# Shaping a minibinder for a restriction enzyme domain

A tyrosine, with a flat ring for packing and a hydroxyl for hydrogen bonding, sits in a loop of the target, a bacterial type I restriction enzyme R protein N-terminal domain-containing protein.

Target sequence: MPDMDILSQMIKGTALVQPEEEYGKPLVKLSEPQAPDSKATIRNLPANVMIIKVEAFRSPDDVFNGGNGECKRADYVIISAEKKCIIYIEMKRTKDGWNQIVKQLLGSQCFVKYCQEVGKGFWNQNEFLNGYKSRFISIGHTSIAKRKTRITRNAERHDTPDRAMKVDWPNYLQFNQLAGLGA

The starting minibinder has 72 residues: MYTDEQLVEEFKKLKKNLIKGEGEEEIFEILSKLSEFSMTPSSEIIRLVDEMDAEEAVKQYKEDDKIWKANM

The predicted pose of the binder on its target:
Amino acid sequence: MPDMDILSQMIKGTALVQPEEEYGKPLVKLSEPQAPDSKATIRNLPANVMIIKVEAFRSPDDVFNGGNGECKRADYVIISAEKKCIIYIEMKRTKDGWNQIVKQLLGSQCFVKYCQEVGKGFWNQNEFLNGYKSRFISIGHTSIAKRKTRITRNAERHDTPDRAMKVDWPNYLQFNQLAGLGA
Amino acid sequence: MYTDEQLVEEFKKLKKNLIKGEGEEEIFEILSKLSEFSMTPSSEIIRLVDEMDAEEAVKQYKEDDKIWKANM
Repeated sequence: MPDMDILSQMIKGTALVQPEEEYGKPLVKLSEPQAPDSKATIRNLPANVMIIKVEAFRSPDDVFNGGNGECKRADYVIISAEKKCIIYIEMKRTKDGWNQIVKQLLGSQCFVKYCQEVGKGFWNQNEFLNGYKSRFISIGHTSIAKRKTRITRNAERHDTPDRAMKVDWPNYLQFNQLAGLGA
Repeated sequence: MYTDEQLVEEFKKLKKNLIKGEGEEEIFEILSKLSEFSMTPSSEIIRLVDEMDAEEAVKQYKEDDKIWKANM
């Protein structure tokens, strides 16, 4: 069974953000519920992509003590089997520190790894989500014009939470550029 | 693949549409095609086009894109 079909059976529709279309091209609009002015649009989505509202799921604080941030989760995860890519997204709040953002991104990575084991075990698919590239994105809040973006320039891929790409308020995000697919 | 002159023409179209506040579909088509070979975030391309003329923006874009590609 293809990975996206397993994900469709596993993840409730109420936990998803549905892609939209403008000018015949797929996009997704993301927002931060606790910061209603915090919005982003990611354009040129690949076919058959899944966007998960990870923060819509209940925190594991009934089980974990949480003292190291192990109950934290980022806001969204985007999964594409076509591109073999998982993009983890935190919508930064004005008072969030970088260490908190990193722990939120790590928490969402743990959530996806849990889903990976669930799919392997309950769908008998040993290869489920194997070999996907991980990309980590922090999208900040700002009252600055939406045309401005603060970009971290470094020599490393954005493939761990502490190396997340910092992006402020872009209406012009492109999936391939977030996924780093040209490298 | 774009020549320098082709990039200048596309950046001119971006700038014209941004000034008019119209032509949203053309803006996104141009940015979509650039994203096939450019690692520069589209928001940075828009910033360059907004801040300078198309010829200057292309020169800066080419330098910036080398850095973005090296970081991928």

Each round alters the best design so far and is compared with it. All structures and outcomes here are computed, and no measurement confirms them. Changes always refer to binder residues.

## Round 1

Q: What happens with S42T in helix 3 and A70K in helix 4?

A: The variant scores about level with the start, which is kept. The start has no reliable placement on the target, so there are no earlier contacts to compare. In the variant, T42 rests against target Y172 and hydrogen-bonds to its backbone, while its own backbone bonds to target Q177. K70 makes no lasting contact. These interactions bring no net advantage.

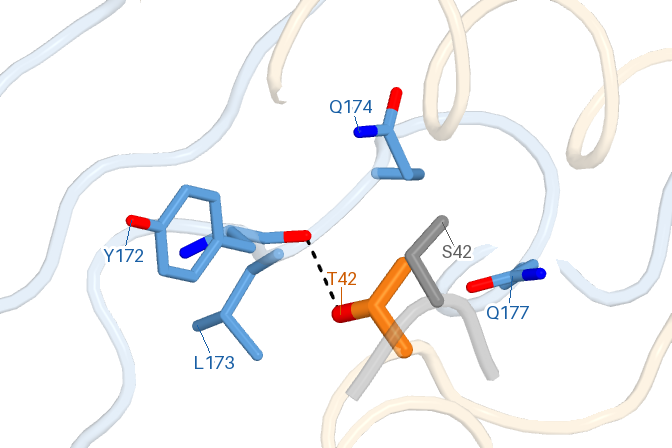
S42T is shown with the old side chain in gray, the new one in orange, and target Y172, L173, Q174 and Q177 in blue. Here and below, any dashes link polar atoms that lie close in one sampled model; some don't hold up in repeat predictions, and the text doesn't count them.

## Round 2

Q: How does M72L, at the binder's tail end, fare?

A: Predicted binding is essentially unchanged, and M72 stays. A branched hydrophobic side chain replaces a flexible one, and neither version settles into a clear position on the target.

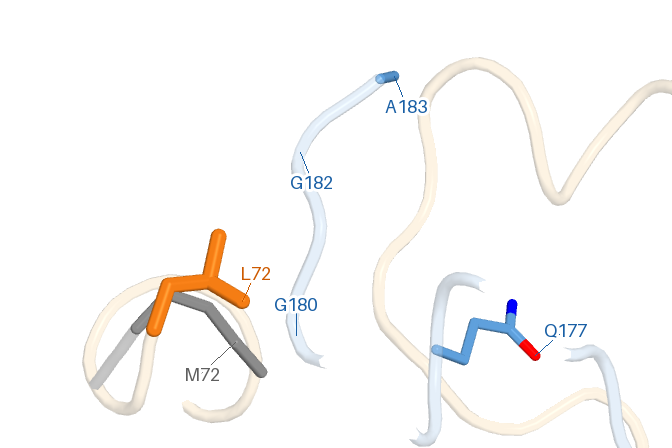
M72L appears with target Q177, G180, G182 and A183.

## Round 3

Q: What follows from S42N in helix 3 together with N71Q in helix 4?

A: This pair scores below the start and is dropped. Both changes enlarge a neutral polar side chain, but without a dependable model of either complex, contacts cannot explain the decline.

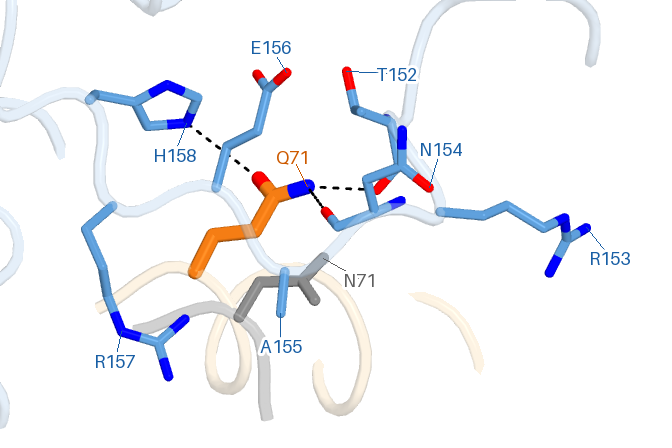
N71Q is shown with the target stretch from T152 to H158.

## Round 4

Q: What about L18V in helix 1, with S38E in the loop after helix 2?

A: The variant is predicted to bind more weakly, so the start remains. Valine shortens a hydrophobic side chain and suits helices less well, while glutamate adds length and negative charge. Either could matter, but the binding arrangement is still uncertain.

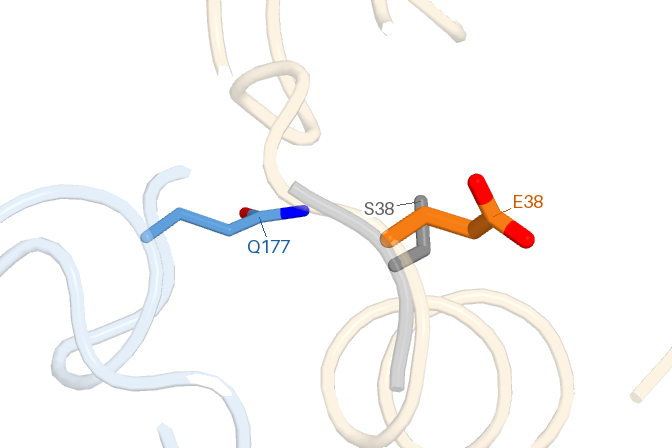
S38E is drawn with target Q177.

## Round 5

Q: Does M72T, a small polar residue at the tail, make a difference?

A: Hardly any: it scores about the same as the start and is not kept. T72 lies against target G180 in the model, yet neither threonine nor leucine shows an advantage over methionine in this background.

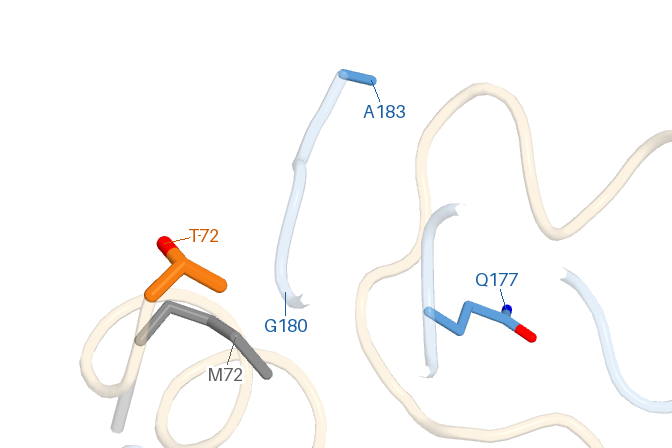
M72T is shown with target Q177, G180 and A183.

## Round 6

Q: What is the effect of E25M in helix 2 plus P41H in the loop before helix 3?

A: Together they score below the start and are discarded. One removes a negative charge, and the other removes proline's restraint on the backbone. No trustworthy placement emerges to show which matters.

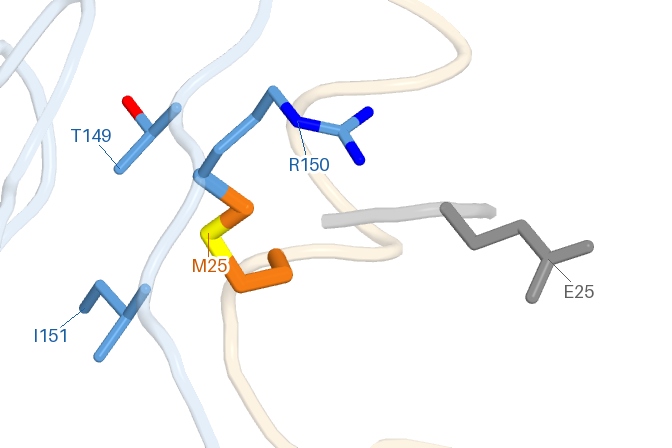
E25M is shown with target T149, R150 and I151, with the old binder laid onto the new pose.

## Round 7

Q: How does the design respond to F28I in helix 2?

A: It is predicted to bind far more tightly and becomes the best design so far. With phenylalanine the binder has no clear placement, whereas I28 nestles against target Y23, R43 and Y172. Both side chains are hydrophobic, so shape is the likely difference. Compact isoleucine may fit among the tyrosine rings and the arginine's long stem where a broad, rigid ring cannot.

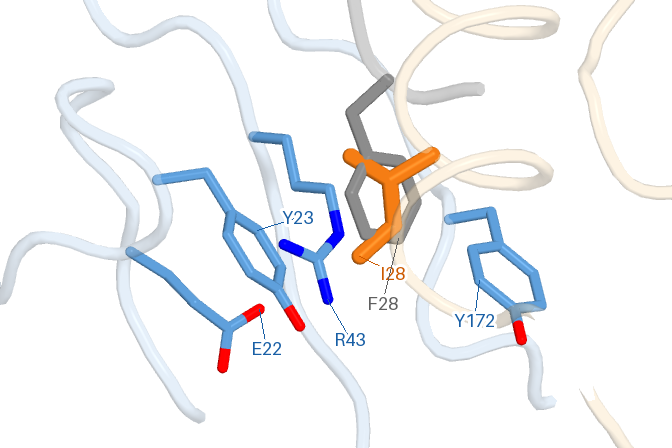
F28I appears with target E22, Y23, R43 and Y172.

## Round 8

Q: What does L31F do, one turn further along helix 2?

A: It scores above the F28I design and is carried forward. Like the leucine before it, F31 presses against target Y172, and its aromatic ring plausibly offers the tyrosine a broader surface. The gain comes even though the backbone of binder S42 loses its hydrogen bond to target Q177.

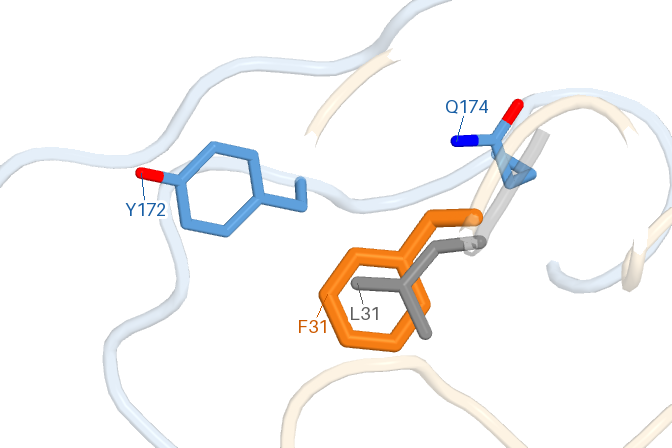
L31F is drawn with target Y172 and Q174.

## Round 9

Q: What comes of pairing I28D in helix 2 with S42K in helix 3?

A: The pair scores far below the best design so far and is dropped. Beforehand, I28 touches target Y23, R43 and Y172, and S42 lies against Y172 while hydrogen-bonding to its backbone. Afterwards the binder cannot be placed reliably. Burying aspartate at a hydrophobic contact is probably costly, and lysine may be too long for the serine's space, but their effects are not separated.

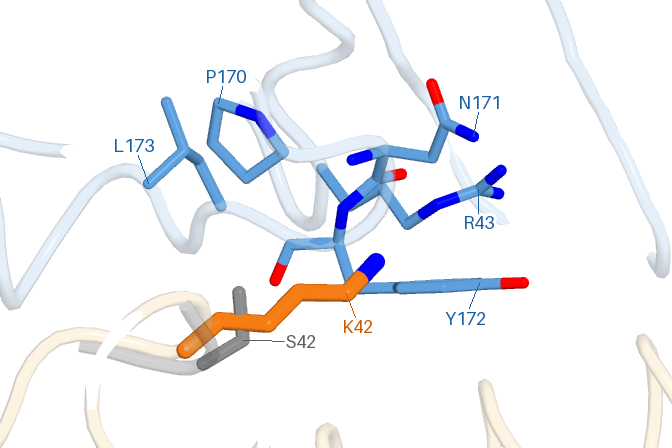
S42K is shown with target R43 and P170 through L173, with the variant laid onto the earlier design's pose.

## Round 10

Q: How does I27F in helix 2 compare?

A: This variant is predicted to bind far more weakly, so I27 stays. Isoleucine here sits against target Y172, and with phenylalanine the complex loses its defined arrangement. The larger ring may crowd the tyrosine or disturb the binder's own packing, even though the same side chain is favored at position 31.

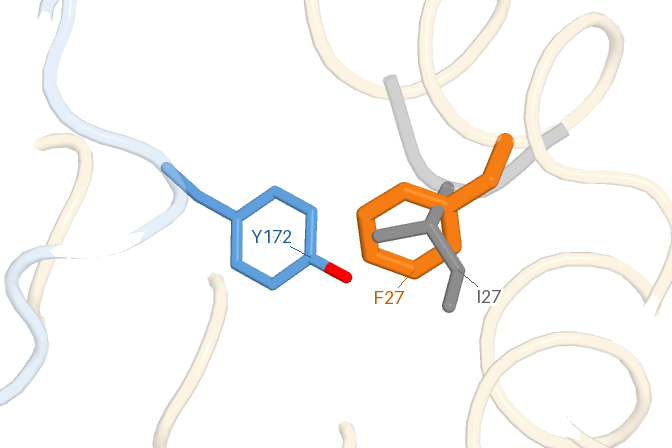
I27F is shown with target Y172.

## Round 11

Q: What happens when the loop change P41Q accompanies E44F in helix 3?

A: The result scores far below the best design so far, and neither change is kept. Q41 touches target M165, as proline does. F44 removes a negative charge near target D168 and reaches target I144.

Elsewhere, binder E24 gains a salt bridge with target R43, and binder M39 meets target G182. Binder S32 trades its hydrogen bond to target K25 for simple packing, the backbone of binder S35 loses its bond to target N176, and binder I46 leaves target Y172. Such scattered effects suggest a shifted interface, perhaps from a looser loop, though either change could be responsible.

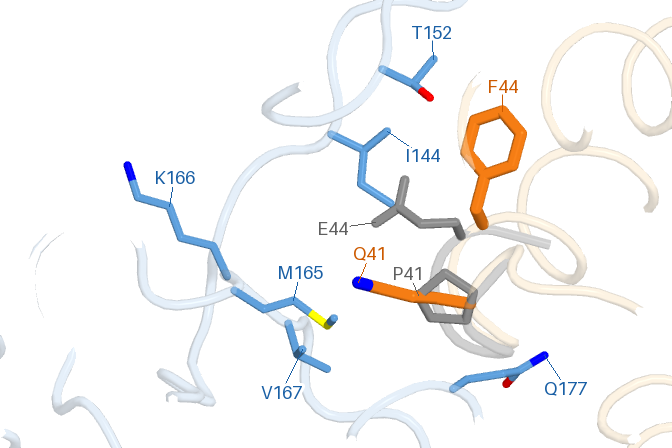
P41Q and E44F appear with target I144, T152, M165, K166, V167 and Q177.

## Round 12

Q: What is the outcome of S35Q in helix 2?

A: The binder is predicted to hold on far more weakly, and serine is retained. S35 lies against target Q174 and uses its backbone to hydrogen-bond to target N176. Q35 still touches Q174 but bonds to N176 through its side chain, and binder S32 loses its hydrogen bond to target K25. The longer side chain may keep the helix from approaching as closely.

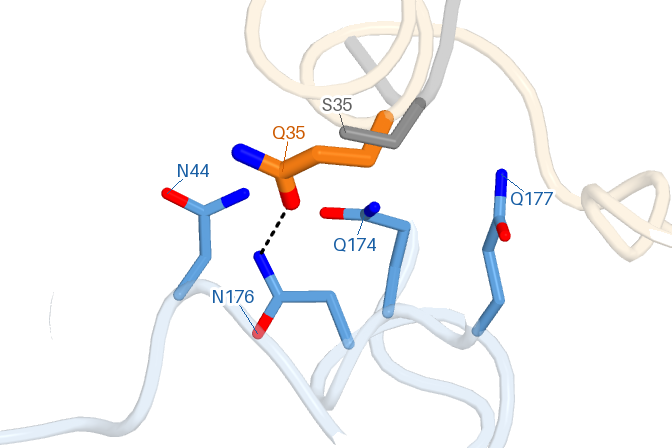
S35Q is drawn with target N44, Q174, N176 and Q177.

## Round 13

Q: How do S35A in helix 2 and M39L in the following loop fare together?

A: They score far below the best design so far and are set aside. A35 preserves serine's contacts with target Q174 and N176. L39 keeps methionine's contacts with target G180 and L181 but no longer reaches Q177.

The backbone of binder N71 loses its bond to target R135, and binder M72 moves from target G180 to G182. Binder E44 gains a salt bridge with target R150, and binder S32 gains packing against target K25. Branched leucine may follow this surface less well than methionine, but the contacts do not clearly explain so large a drop or assign it to one change.

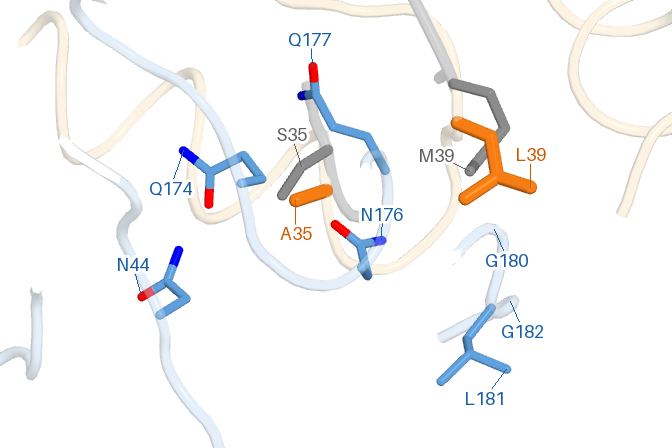
M39L and S35A are shown with target N44, Q174, N176, Q177 and G180 through G182.

## Round 14

Q: What do the neighboring changes S43D and E44Q do in helix 3?

A: The variant is predicted to bind more tightly, and both changes join F28I and L31F. S43 only grazes target V167 and D168, whereas D43 packs against both and hydrogen-bonds to the backbone of D168. Q44 sheds the glutamate's negative charge near D168 and rests on target I151.

D43 itself brings a negative charge close to D168, so repulsion has not simply vanished. The new bond and closer packing probably outweigh it, though neither change can be credited alone.

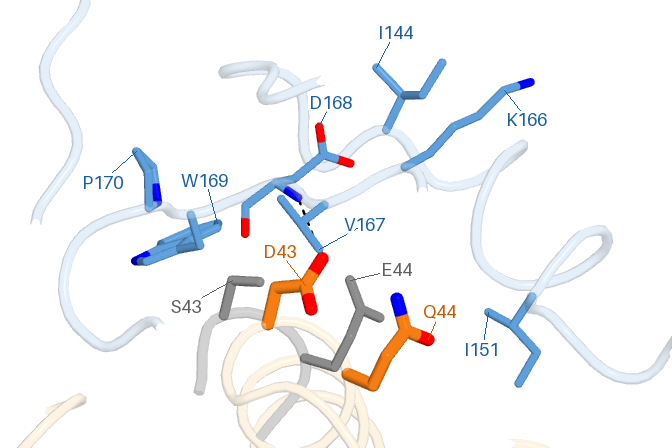
S43D and E44Q appear with target I144, I151 and K166 through P170.

## Round 15

Q: Does S38T, in the loop between helices 2 and 3, alter the prediction?

A: Yes, it scores below the best design so far, and S38 stays. Either residue hydrogen-bonds through its backbone to target Q177, but the variant loses the salt bridge between binder R47 and target D168. Threonine's extra methyl group may nudge the loop and the helix that follows it.

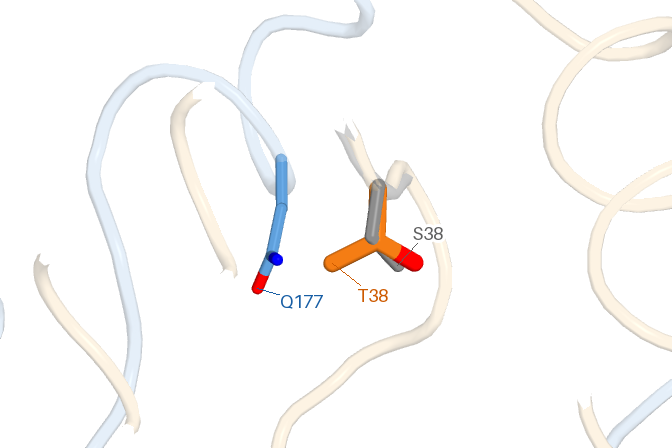
S38T is shown with target Q177.

## Round 16

Q: What results from W68M in helix 4?

A: The variant is expected to bind more weakly and is not kept. Tryptophan spans target T152 and M165, while methionine only brushes M165. Binder P41 also loses touch with target V167, and binder N71 loses its backbone bond to target R135. Binder D43 no longer sits near the like charge of target D168, but that does not compensate. The large ring appears to brace this side of the interface.

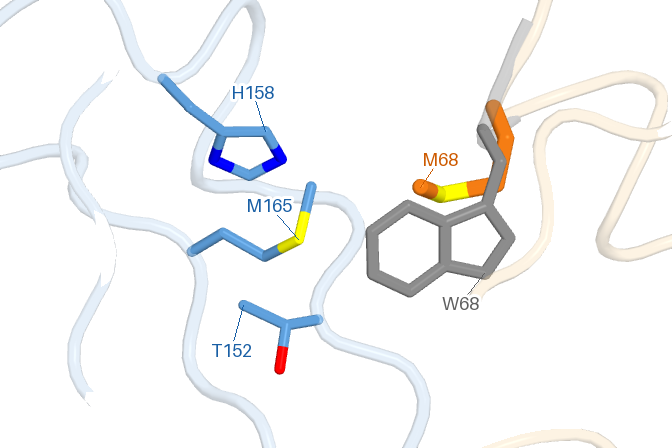
W68M is drawn with target T152, H158 and M165.

## Round 17

Q: How does F31R in helix 2 turn out?

A: It scores far below the best design so far, so F31 remains. Phenylalanine lies against target Y172, and with arginine no dependable complex is modelled. Both leucine and phenylalanine support a defined interface here, which suggests that the spot needs a nonpolar surface and tolerates arginine's charge poorly.

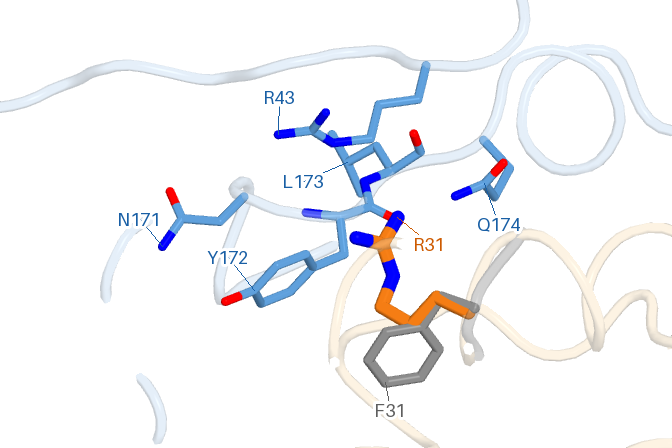
F31R is shown with target R43 and N171 through Q174, with the variant laid onto the earlier design's pose.

## The resulting design

The best design overall comes from round 14 and carries F28I, L31F, S43D and E44Q. It is predicted to bind far more tightly than the start, with a confidently modelled interface.

Its sequence is: MYTDEQLVEEFKKLKKNLIKGEGEEEIIEIFSKLSEFSMTPSDQIIRLVDEMDAEEAVKQYKEDDKIWKANM

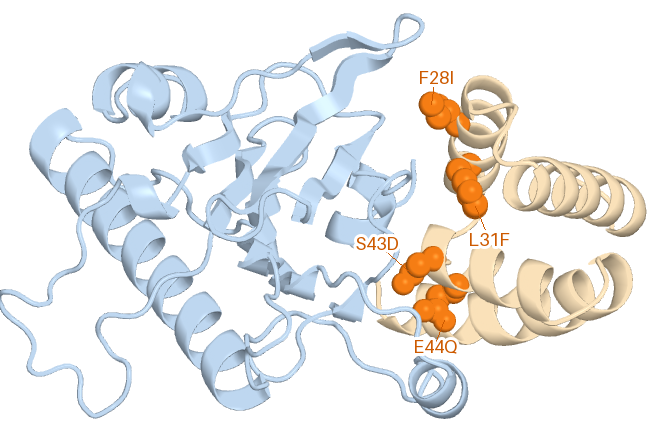
The whole final complex shows the target in pale blue and the binder in pale orange, with side chains that differ from the start as orange spheres.

## What this target wants from a binder

The predictions favor a closely fitted, largely hydrophobic cradle around target Y172. Binder I27, I28, F31 and I46 supply the nonpolar surface, while E24 and S42 add hydrogen bonds. Isoleucine is preferred to phenylalanine at positions 27 and 28, but phenylalanine is preferred to leucine at 31.

Along target Q174, N176 and Q177, the models favor hydrogen bonds from the binder's backbone at positions 35, 38 and 40, with small serines at 35 and 38. Binder M39 and P41 add packing nearby, though their replacements are tested only in pairs.

Near target V167, D168 and I151, the favored binder combination is D43 with neutral Q44, supported by a salt bridge from R47 to target D168. In helix 4, the broad ring of W68 covers target T152 and M165, and D64 pairs with target R153.

The predictions argue against putting charge into the hydrophobic heart of the cradle, adding bulk at binder positions 27, 28, 35 or 38, and giving up the large ring at 68.